Client: The site that interests me has a phenylalanine on a short strand, where a binder can lay a strand of its own. The target is an EF-hand domain-containing protein from Bacillota, possibly just one domain of it: MTFALETIKLQQLAAIQELQKCNQFTEKFGLTLTEEQIQRLVNERFETLQENGRIEFGEGVLKKLVYAFCSSPYLYQFDYEDTIAALQETFYYFKNESDDRLSDDELITFMKQTFDGKAQGSLEYLAETSLEELCRNARYGYKLDEGESL

My starting design is a 74-residue minibinder: GDKSLVYRFRVEAENDDGEKETVHFTIRFPNADKFSSSEEIKELVKESVEFLIKRKSKNKDNFKKIKIEIVYVR

Computed backbone of the complex, before any changes:
């Protein structure tokens, strides 16, 4: 308990430093996060994981989300922090709903392609409308078993 | 290897009044290839299980008789 939580907090502090470094890359897309915004995003990781019944060690997914989404034509500086936070929530929700059958990179690729494509920047479409397609494809054979619903 | 593994657990816990809760939770281990048995992993996660159950429980009960089952490993 205490050991696992302290390990997660230490790794979250390291994630702040990694996100600060991301600004050097993302500023060419007109996107930067302040230190205060970065801290909020990293703190939200812990709560998002807990809400989804997850414990994860490591740097987390924020850096990967930033690099994948910073080139999106639907991501603007005004909504940058809020969009990344919503994408992190959607990411872990999708990991749970797909029974972790997609790797982080596969899931992020799906989310980016959908966000830029069918969703046209709509976070609601991504989280709600695309979920059934994702879960069907990710849990190959699951609906054939009729064992557990999503 | 040194790649992460994701374990999903099904947990049944019983409070002092005999009421049972069943919850699921998922743990990603960054270097989980060093675990040699399911009993080793279950022992490691017991403390985290109590924390997660308390957050999902409305009653703040003291849970006993915790049973842990591995649902999948990815």
């Amino acid at each position: 308990m205490t050991f696992a939580l302290e390990t997660i907090k230490l790794q979250q502090l390291a994630a702040i430093q990694e996100l600060q470094k991301c600004n050097q890359f993302t500023e060419k897309f007109g996107l930067t996060l302040t230190e205060e915004q970065i801290q909020r995003l990293v703190n939200e990781r812990f709560e998002t994981l807990q809400e989804n019944g997850r414990i994860e060690f490591g740097e987390g997914v924020l850096k990967k989300l930033v690099y994948a989404f910073c080139s999106s034509p639907y991501l603007y500086q005004f909504d940058y922090e809020d969009t990344i936070a919503a994408l992190q929530e959607t990411f872990y929700y999708f990991k749970n709903e797909s029974d972790d059958r997609l790797s982080d990179d596969e899931l992020i690729t799906f989310m980016k392609q959908t966000f830029d494509g069918k969703a046209q920047g709509s976070l609601e479409y991504l989280a709600e409308t695309s979920l059934e397609e994702l879960c069907r494809n990710a849990r190959y054979g699951y609906k054939l078993d009729e064992g557990e619903s999503l | 290897g040194d790649k992460s593994l994701v374990y999903r657990f099904r947990v049944e816990a019983e409070n002092d009044d005999g009421e049972k809760e069943t919850v699921h939770f998922t743990i990603r281990f960054p270097n989980a290839d060093k675990f040699s048995s399911s009993e080793e992993i279950k022992e490691l996660v017991k403390e985290s299980v109590e924390f997660l159950i308390k957050r999902k429980s409305k009653n703040k009960d003291n849970f006993k008789k915790i049973k842990i089952e591995i649902v999948y490993v990815r």

Consultant: That phenylalanine is target F57. The binder's second strand pairs with the backbone of target G53, I55 and F57, while its first and third strands reach the loop carrying target D99 and D100. All structures and binding effects here are computed, and none has been tested experimentally.

Client: Binder R55, in the helix, only grazes target Q50. Is my colleague right that R55E binds more poorly than the starting design?

Consultant: No, it is predicted to bind far more strongly, and it becomes the current lead. E55 makes no steady contact, but the binder shifts, bringing its E40 against target F3 and its L44 against target A4 and F57. Replacing the long, positive side chain may let the helix settle onto this hydrophobic patch.

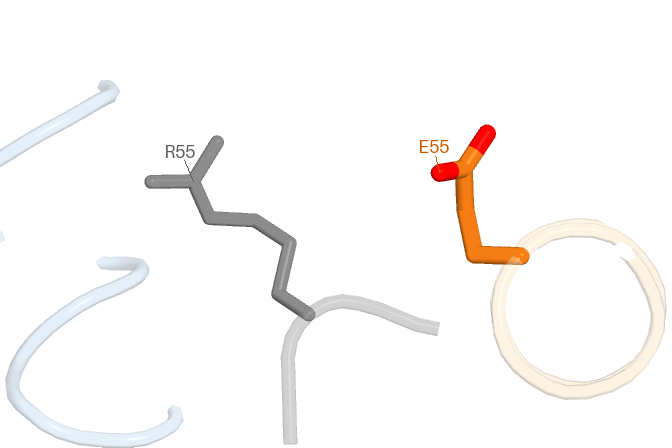
R55E with the old binder laid onto the new pose, the old side chain gray and the new orange; target residues, blue in other close-ups, are too distant to appear. These views use one predicted model apiece and draw its polar contacts as dashes; the discussion ignores those that don't recur across predictions.

Client: Binder F25, on the second strand, rests against target G53, R54 and I55. Does F25L bring about stronger binding than the current lead's?

Consultant: No, predicted binding weakens greatly. Leucine reaches only I55 of those three, and binder E40 leaves target F3. A broad, flat ring probably covers the backbone around the glycine better than a branched side chain can.

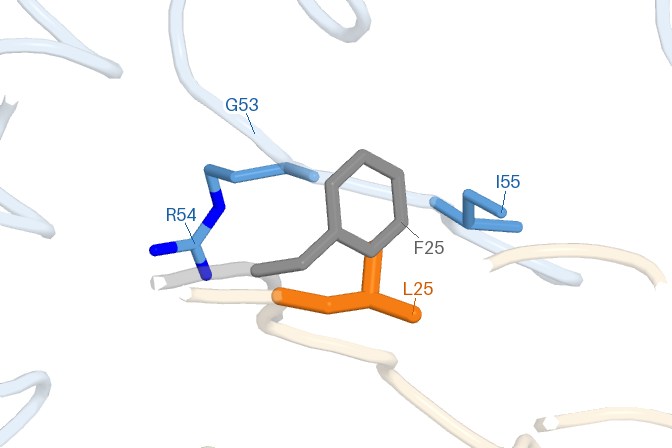
F25L beside target G53, R54 and I55.

Client: Binder R8, on the first strand, just brushes target D99. Say whether R8K hurts or helps.

Consultant: Neither, by the prediction, so R8 stays. Lysine forms a salt bridge with D99, but such a pair may gain little over leaving both charges in water.

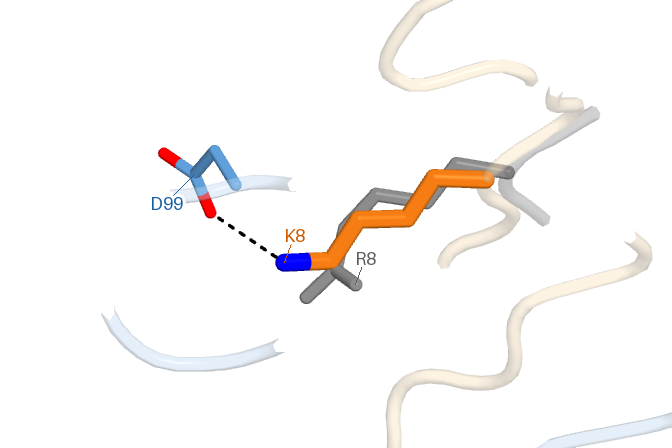
R8K beside target D99.

Client: We are deciding which candidates to keep. Binder E40, in the helix, leans on target F3. Should E40D bind worse than the current lead?

Consultant: Yes, it is expected to bind far worse. Aspartate has no steady target contact, and the pose shifts. The charge is unchanged, so the likely cause is the missing methylene, which helps glutamate reach the ring.

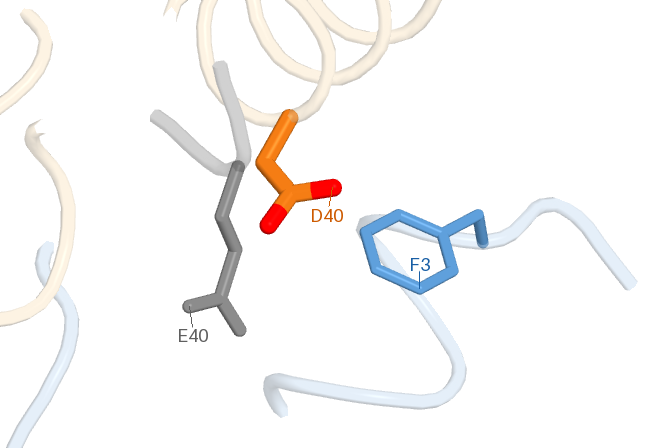
E40D with target F3.

Client: On the second strand, binder R28 pairs with the backbone of target I55 and F57 and forms salt bridges with target E56 and D104. Binder F29 touches F57. After R28A+F29W, how well does it bind?

Consultant: Probably far less well, the model predicts. The backbone bonds survive and W29 still meets F57, but both salt bridges vanish and the helix loses contacts with target F3 and A4. The lost charge pairing is a plausible cause, though the bulkier tryptophan could also contribute.

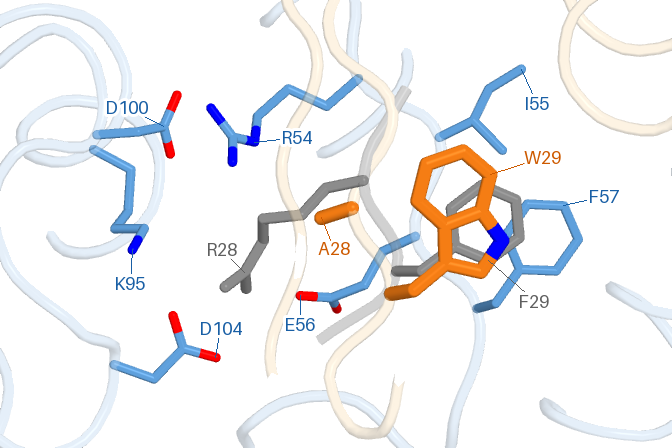
R28A+F29W among target residues including I55, E56, F57 and D104.

Client: Binder L44, in the helix, nestles among target F3, A4, T7 and F57. My colleague thinks L44I binds more poorly than the current lead. Is that true?

Consultant: Yes, and the predicted loss is large. Isoleucine keeps only F57, and binder E40 comes off F3. The two side chains are the same size, so shape seems to matter: leucine branches farther from the backbone and may fill this space better.

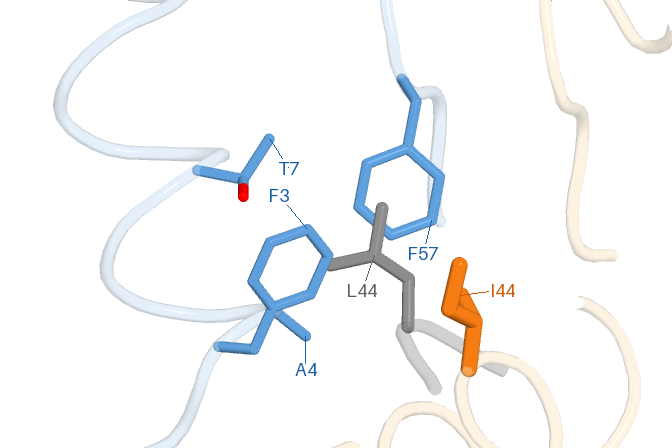
L44I with target F3, A4, T7 and F57.

Client: Binder T26, on the second strand, bonds through its backbone to target G53 and I55 and touches target R54. Does T26R strengthen binding?

Consultant: No, modelled binding weakens. Arginine keeps the backbone bonds and adds a hydrogen bond to target N96 and salt bridges to D99 and D100. However, it lies near the positive R54, the pose shifts, and binder E40 loses target F3. Those costs apparently outweigh the new bonds.

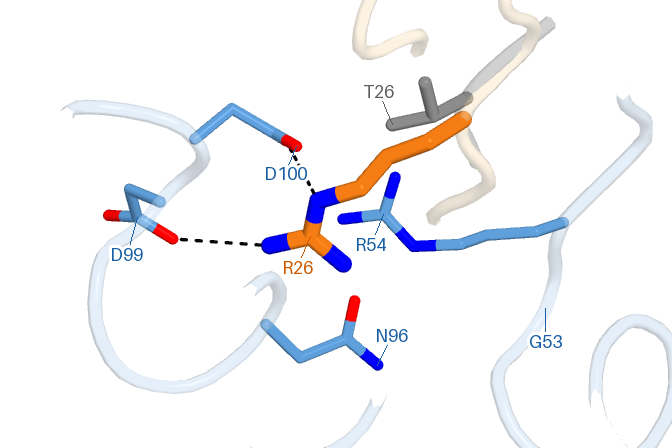
T26R with target G53, R54, N96, D99 and D100.

Client: Binder E40 and L44 both touch target F3, with L44 also on A4, T7 and F57. Does E40K+L44A hurt or help?

Consultant: It hurts predicted binding badly. K40 finds no steady partner, and A44 scarcely reaches F3. Stripping the helix of its packing probably explains this, though I cannot divide the loss between the mutations.

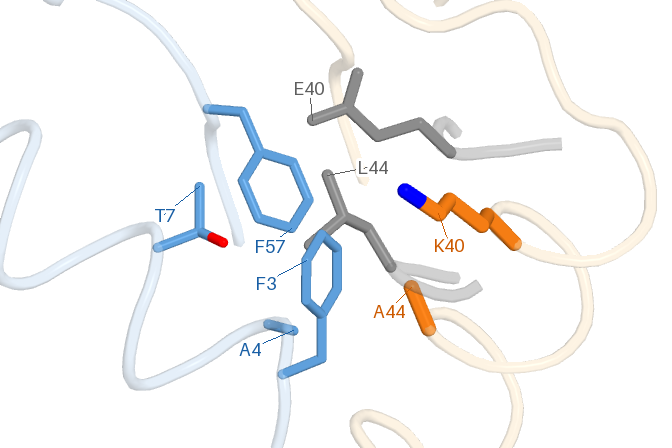
E40K+L44A with target F3, A4, T7 and F57.

Client: Binder E43, in the helix, touches target F3. The binder's last residue, R74, hydrogen-bonds to the backbone of target D99 and lies against the like-charged R101. Should E43F+R74H bind worse than the current lead?

Consultant: No, it is expected to bind about the same, and is not carried forward. F43 still touches F3, H74 rests on target D100 and G141, and binder F51 gains target Q50. Both mutations may be neutral, or their effects may cancel.

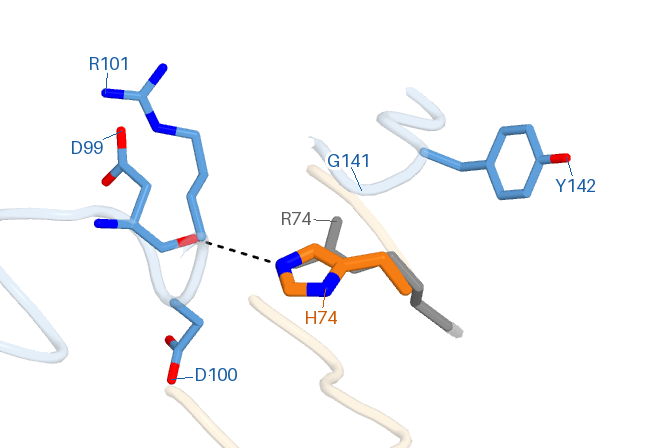
R74H with target D99, D100, R101, G141 and Y142.

Client: Binder V6, on the first strand, touches target D100, while Y72, on the third, lies against target D99 and hydrogen-bonds to it. How good is binding after V6K+Y72K?

Consultant: It is predicted to be far poorer. Lysines might seem suited to an acidic loop, but this candidate has no reliable modelled placement, so there are no contacts to explain the loss.

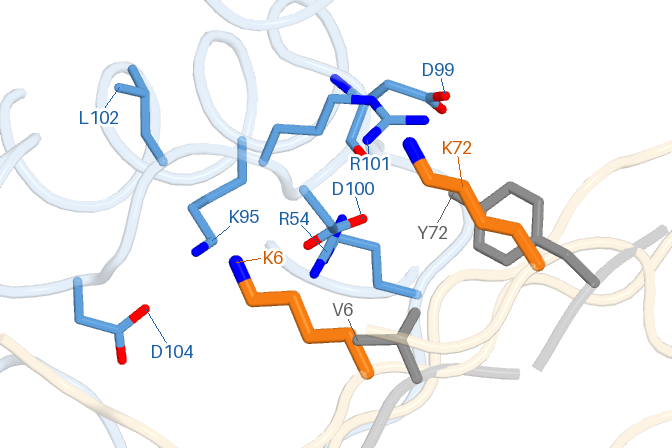
V6K+Y72K laid onto the earlier design's pose, near target residues including D99, D100 and R101.

Client: Binder S48, in the helix, lightly touches target A4, I55 and F57, and binder R74 meets target D99 and R101. My colleague expects S48N+R74Y to bind more poorly. What is your opinion?

Consultant: The prediction agrees, by a wide margin. The bound arrangement is again too uncertain to interpret, and this pair alone cannot show which mutation is responsible.

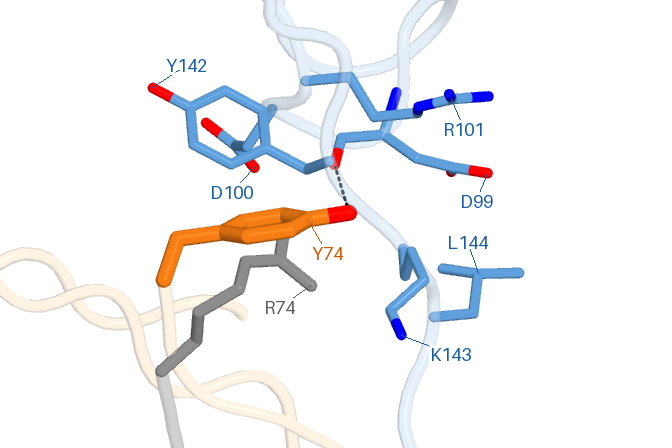
R74Y with target residues including D99, D100, R101 and Y142.

Client: Binder V6 sits on target D100, and binder F25 on target G53, R54 and I55. Does V6K+F25Y give stronger binding?

Consultant: No, computed binding roughly matches the current lead, which stays. K6 forms salt bridges with target D99 and D100, while Y25 keeps only G53. Tyrosine may be tolerated because it preserves the ring. This also casts suspicion on Y72K in the earlier pair, without isolating it.

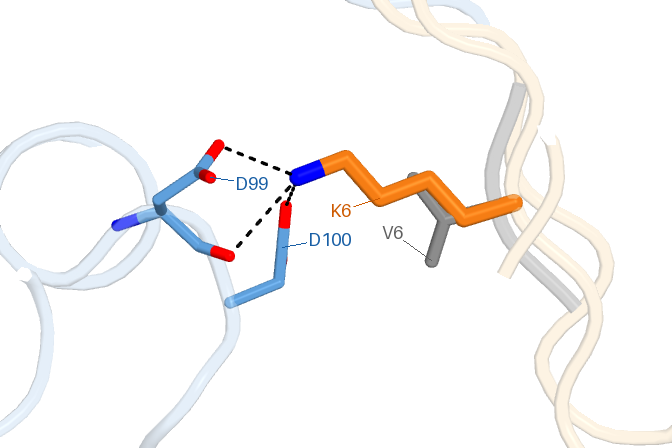
V6K beside target D99 and D100.

Client: With binder F25 on that same stretch and binder E40 on target F3, say whether F25R+E40I hurts or helps.

Consultant: It hurts greatly in the model. R25 touches only G53, I40 meets target F57, and in the shifted pose binder L44 loses F3, A4 and F57. The displaced helix may account for the loss, and either mutation could cause it.

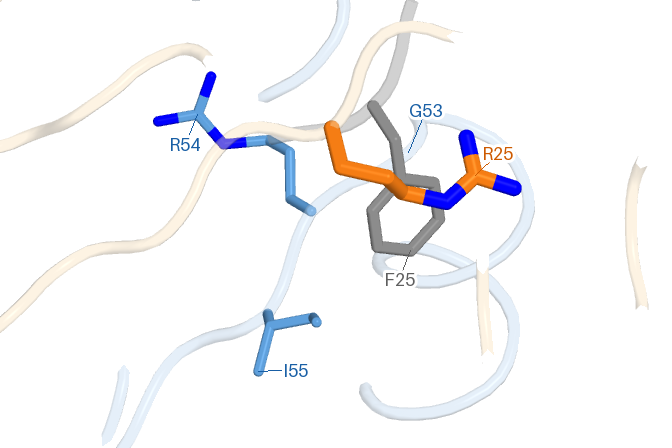
F25R beside target G53, R54 and I55.

Client: Binder S48 makes only glancing contact with target A4, I55 and F57. Should S48N alone bind worse than the current lead?

Consultant: Yes, far worse by the prediction. Asparagine meets target F3 and the pose shifts, separating binder F25 from target G53, E40 from F3, and L44 from A4. Serine probably fits because it is small. This mutation could suffice to explain the loss with S48N+R74Y, leaving the effect of R74Y unknown.

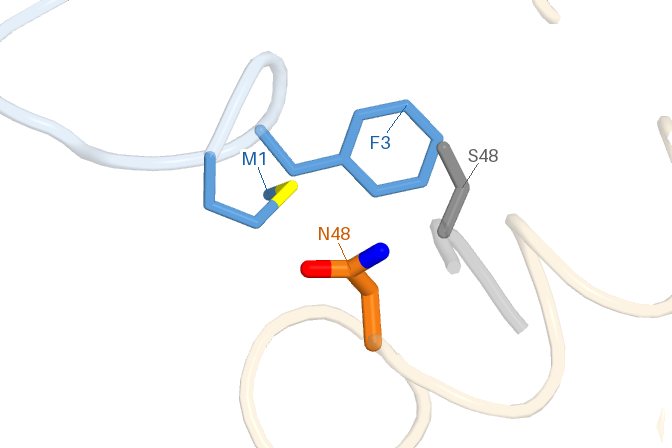
S48N with target M1 and F3, the old binder laid onto the new pose.

Client: Binder E43 touches target F3, and its neighbour L44 touches F3, A4, T7 and F57. After E43L+L44W, how well does it bind?

Consultant: Much less well, according to the model. L43 has no steady contact, W44 keeps only A4 and F57, and binder E40 and E47 both lose F3. Tryptophan may be too bulky here, though its effect is not isolated. A more hydrophobic helix need not fit better.

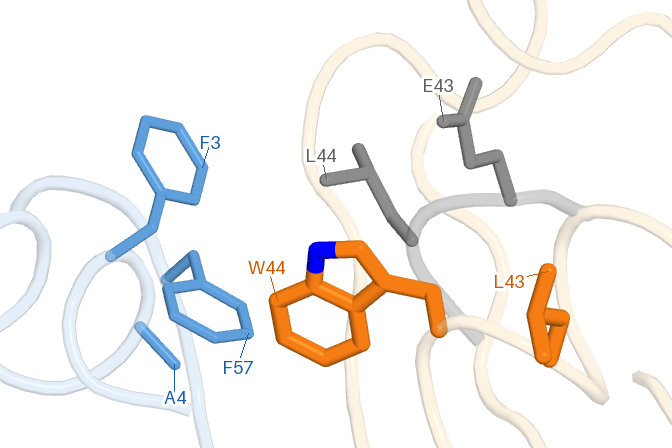
E43L+L44W with target F3, A4 and F57, the old binder laid onto the new pose.

Client: Binder E12, on the first strand, has no steady target contact, and binder E43 rests on target F3. Is my colleague right that E12Y+E43R binds more poorly?

Consultant: No, it is predicted to bind more strongly, and both mutations join R55E in the current lead. R43 still lies against F3, Y12 has no steady contact, and binder F51 and L52 gain target Q50. Binder R74 also stops pressing on target R101. Arginine can interact favorably with an aromatic ring, which may help, but neither mutation can be credited alone.

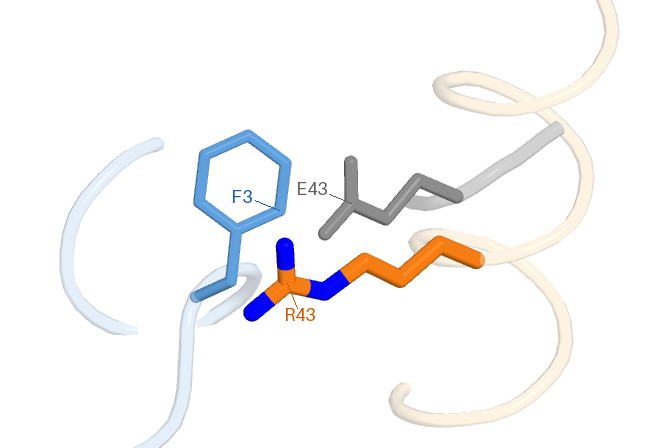
E43R beside target F3.

Client: Binder P30, in the loop after the second strand, touches target G58. Binder E69, on the third strand, has no steady contact. Does P30I+E69K bring stronger binding than the current lead's?

Consultant: No, predicted binding weakens. I30 keeps G58 and adds a backbone hydrogen bond with target F57, while K69 has no steady partner. Meanwhile binder L52 loses target Q50, and binder D2 approaches the like-charged target D105. Losing proline's rigidity might also cost something, but the contacts do not settle the cause.

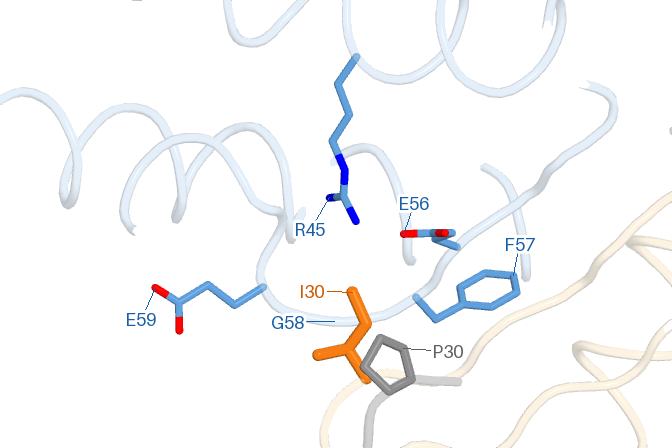
P30I with target R45, E56, F57, G58 and E59.

Client: Which design is best overall?

Consultant: The one carrying E12Y+E43R+R55E, which has a confidently modelled interface and is predicted to bind far better than the start: GDKSLVYRFRVYAENDDGEKETVHFTIRFPNADKFSSSEEIKRLVKESVEFLIKEKSKNKDNFKKIKIEIVYVR

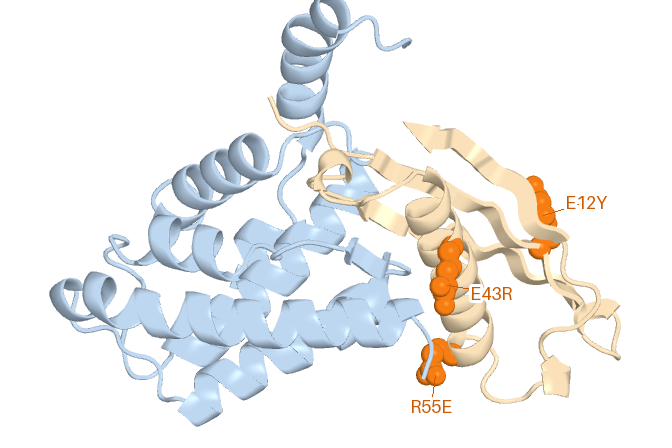
The final complex, with the target pale blue, the binder pale orange, and side chains that differ from the start as orange spheres.

Client: What does this target want from a binder?

Consultant: The predictions favor a paired strand with a closely fitted helix beside it. On the strand, binder T26 and R28 bond to the backbone of target G53, I55 and F57. An aromatic ring seems preferred at binder position 25, and R28 supplies salt bridges to target E56 and D104. Binder I27, F29 and F35 gather around F57.

On the helix, they favor glutamate's reach at 40, leucine's shape at 44 and a small serine at 48, with R43 and E47 also against target F3. Glutamate is much preferred to arginine at 55, and in the final model it hydrogen-bonds to target Q50. Binder V6, R8, Y72 and R74 meet the target's acidic loop, where keeping the tyrosine looks prudent.

They argue against reshaping L44, shortening E40, enlarging S48 or removing the ring at 25. No candidate whose mutations add salt bridges to target D99 or D100 improves predicted binding, so avoid pursuing those at the expense of the helix's fit against target F3, A4 and F57.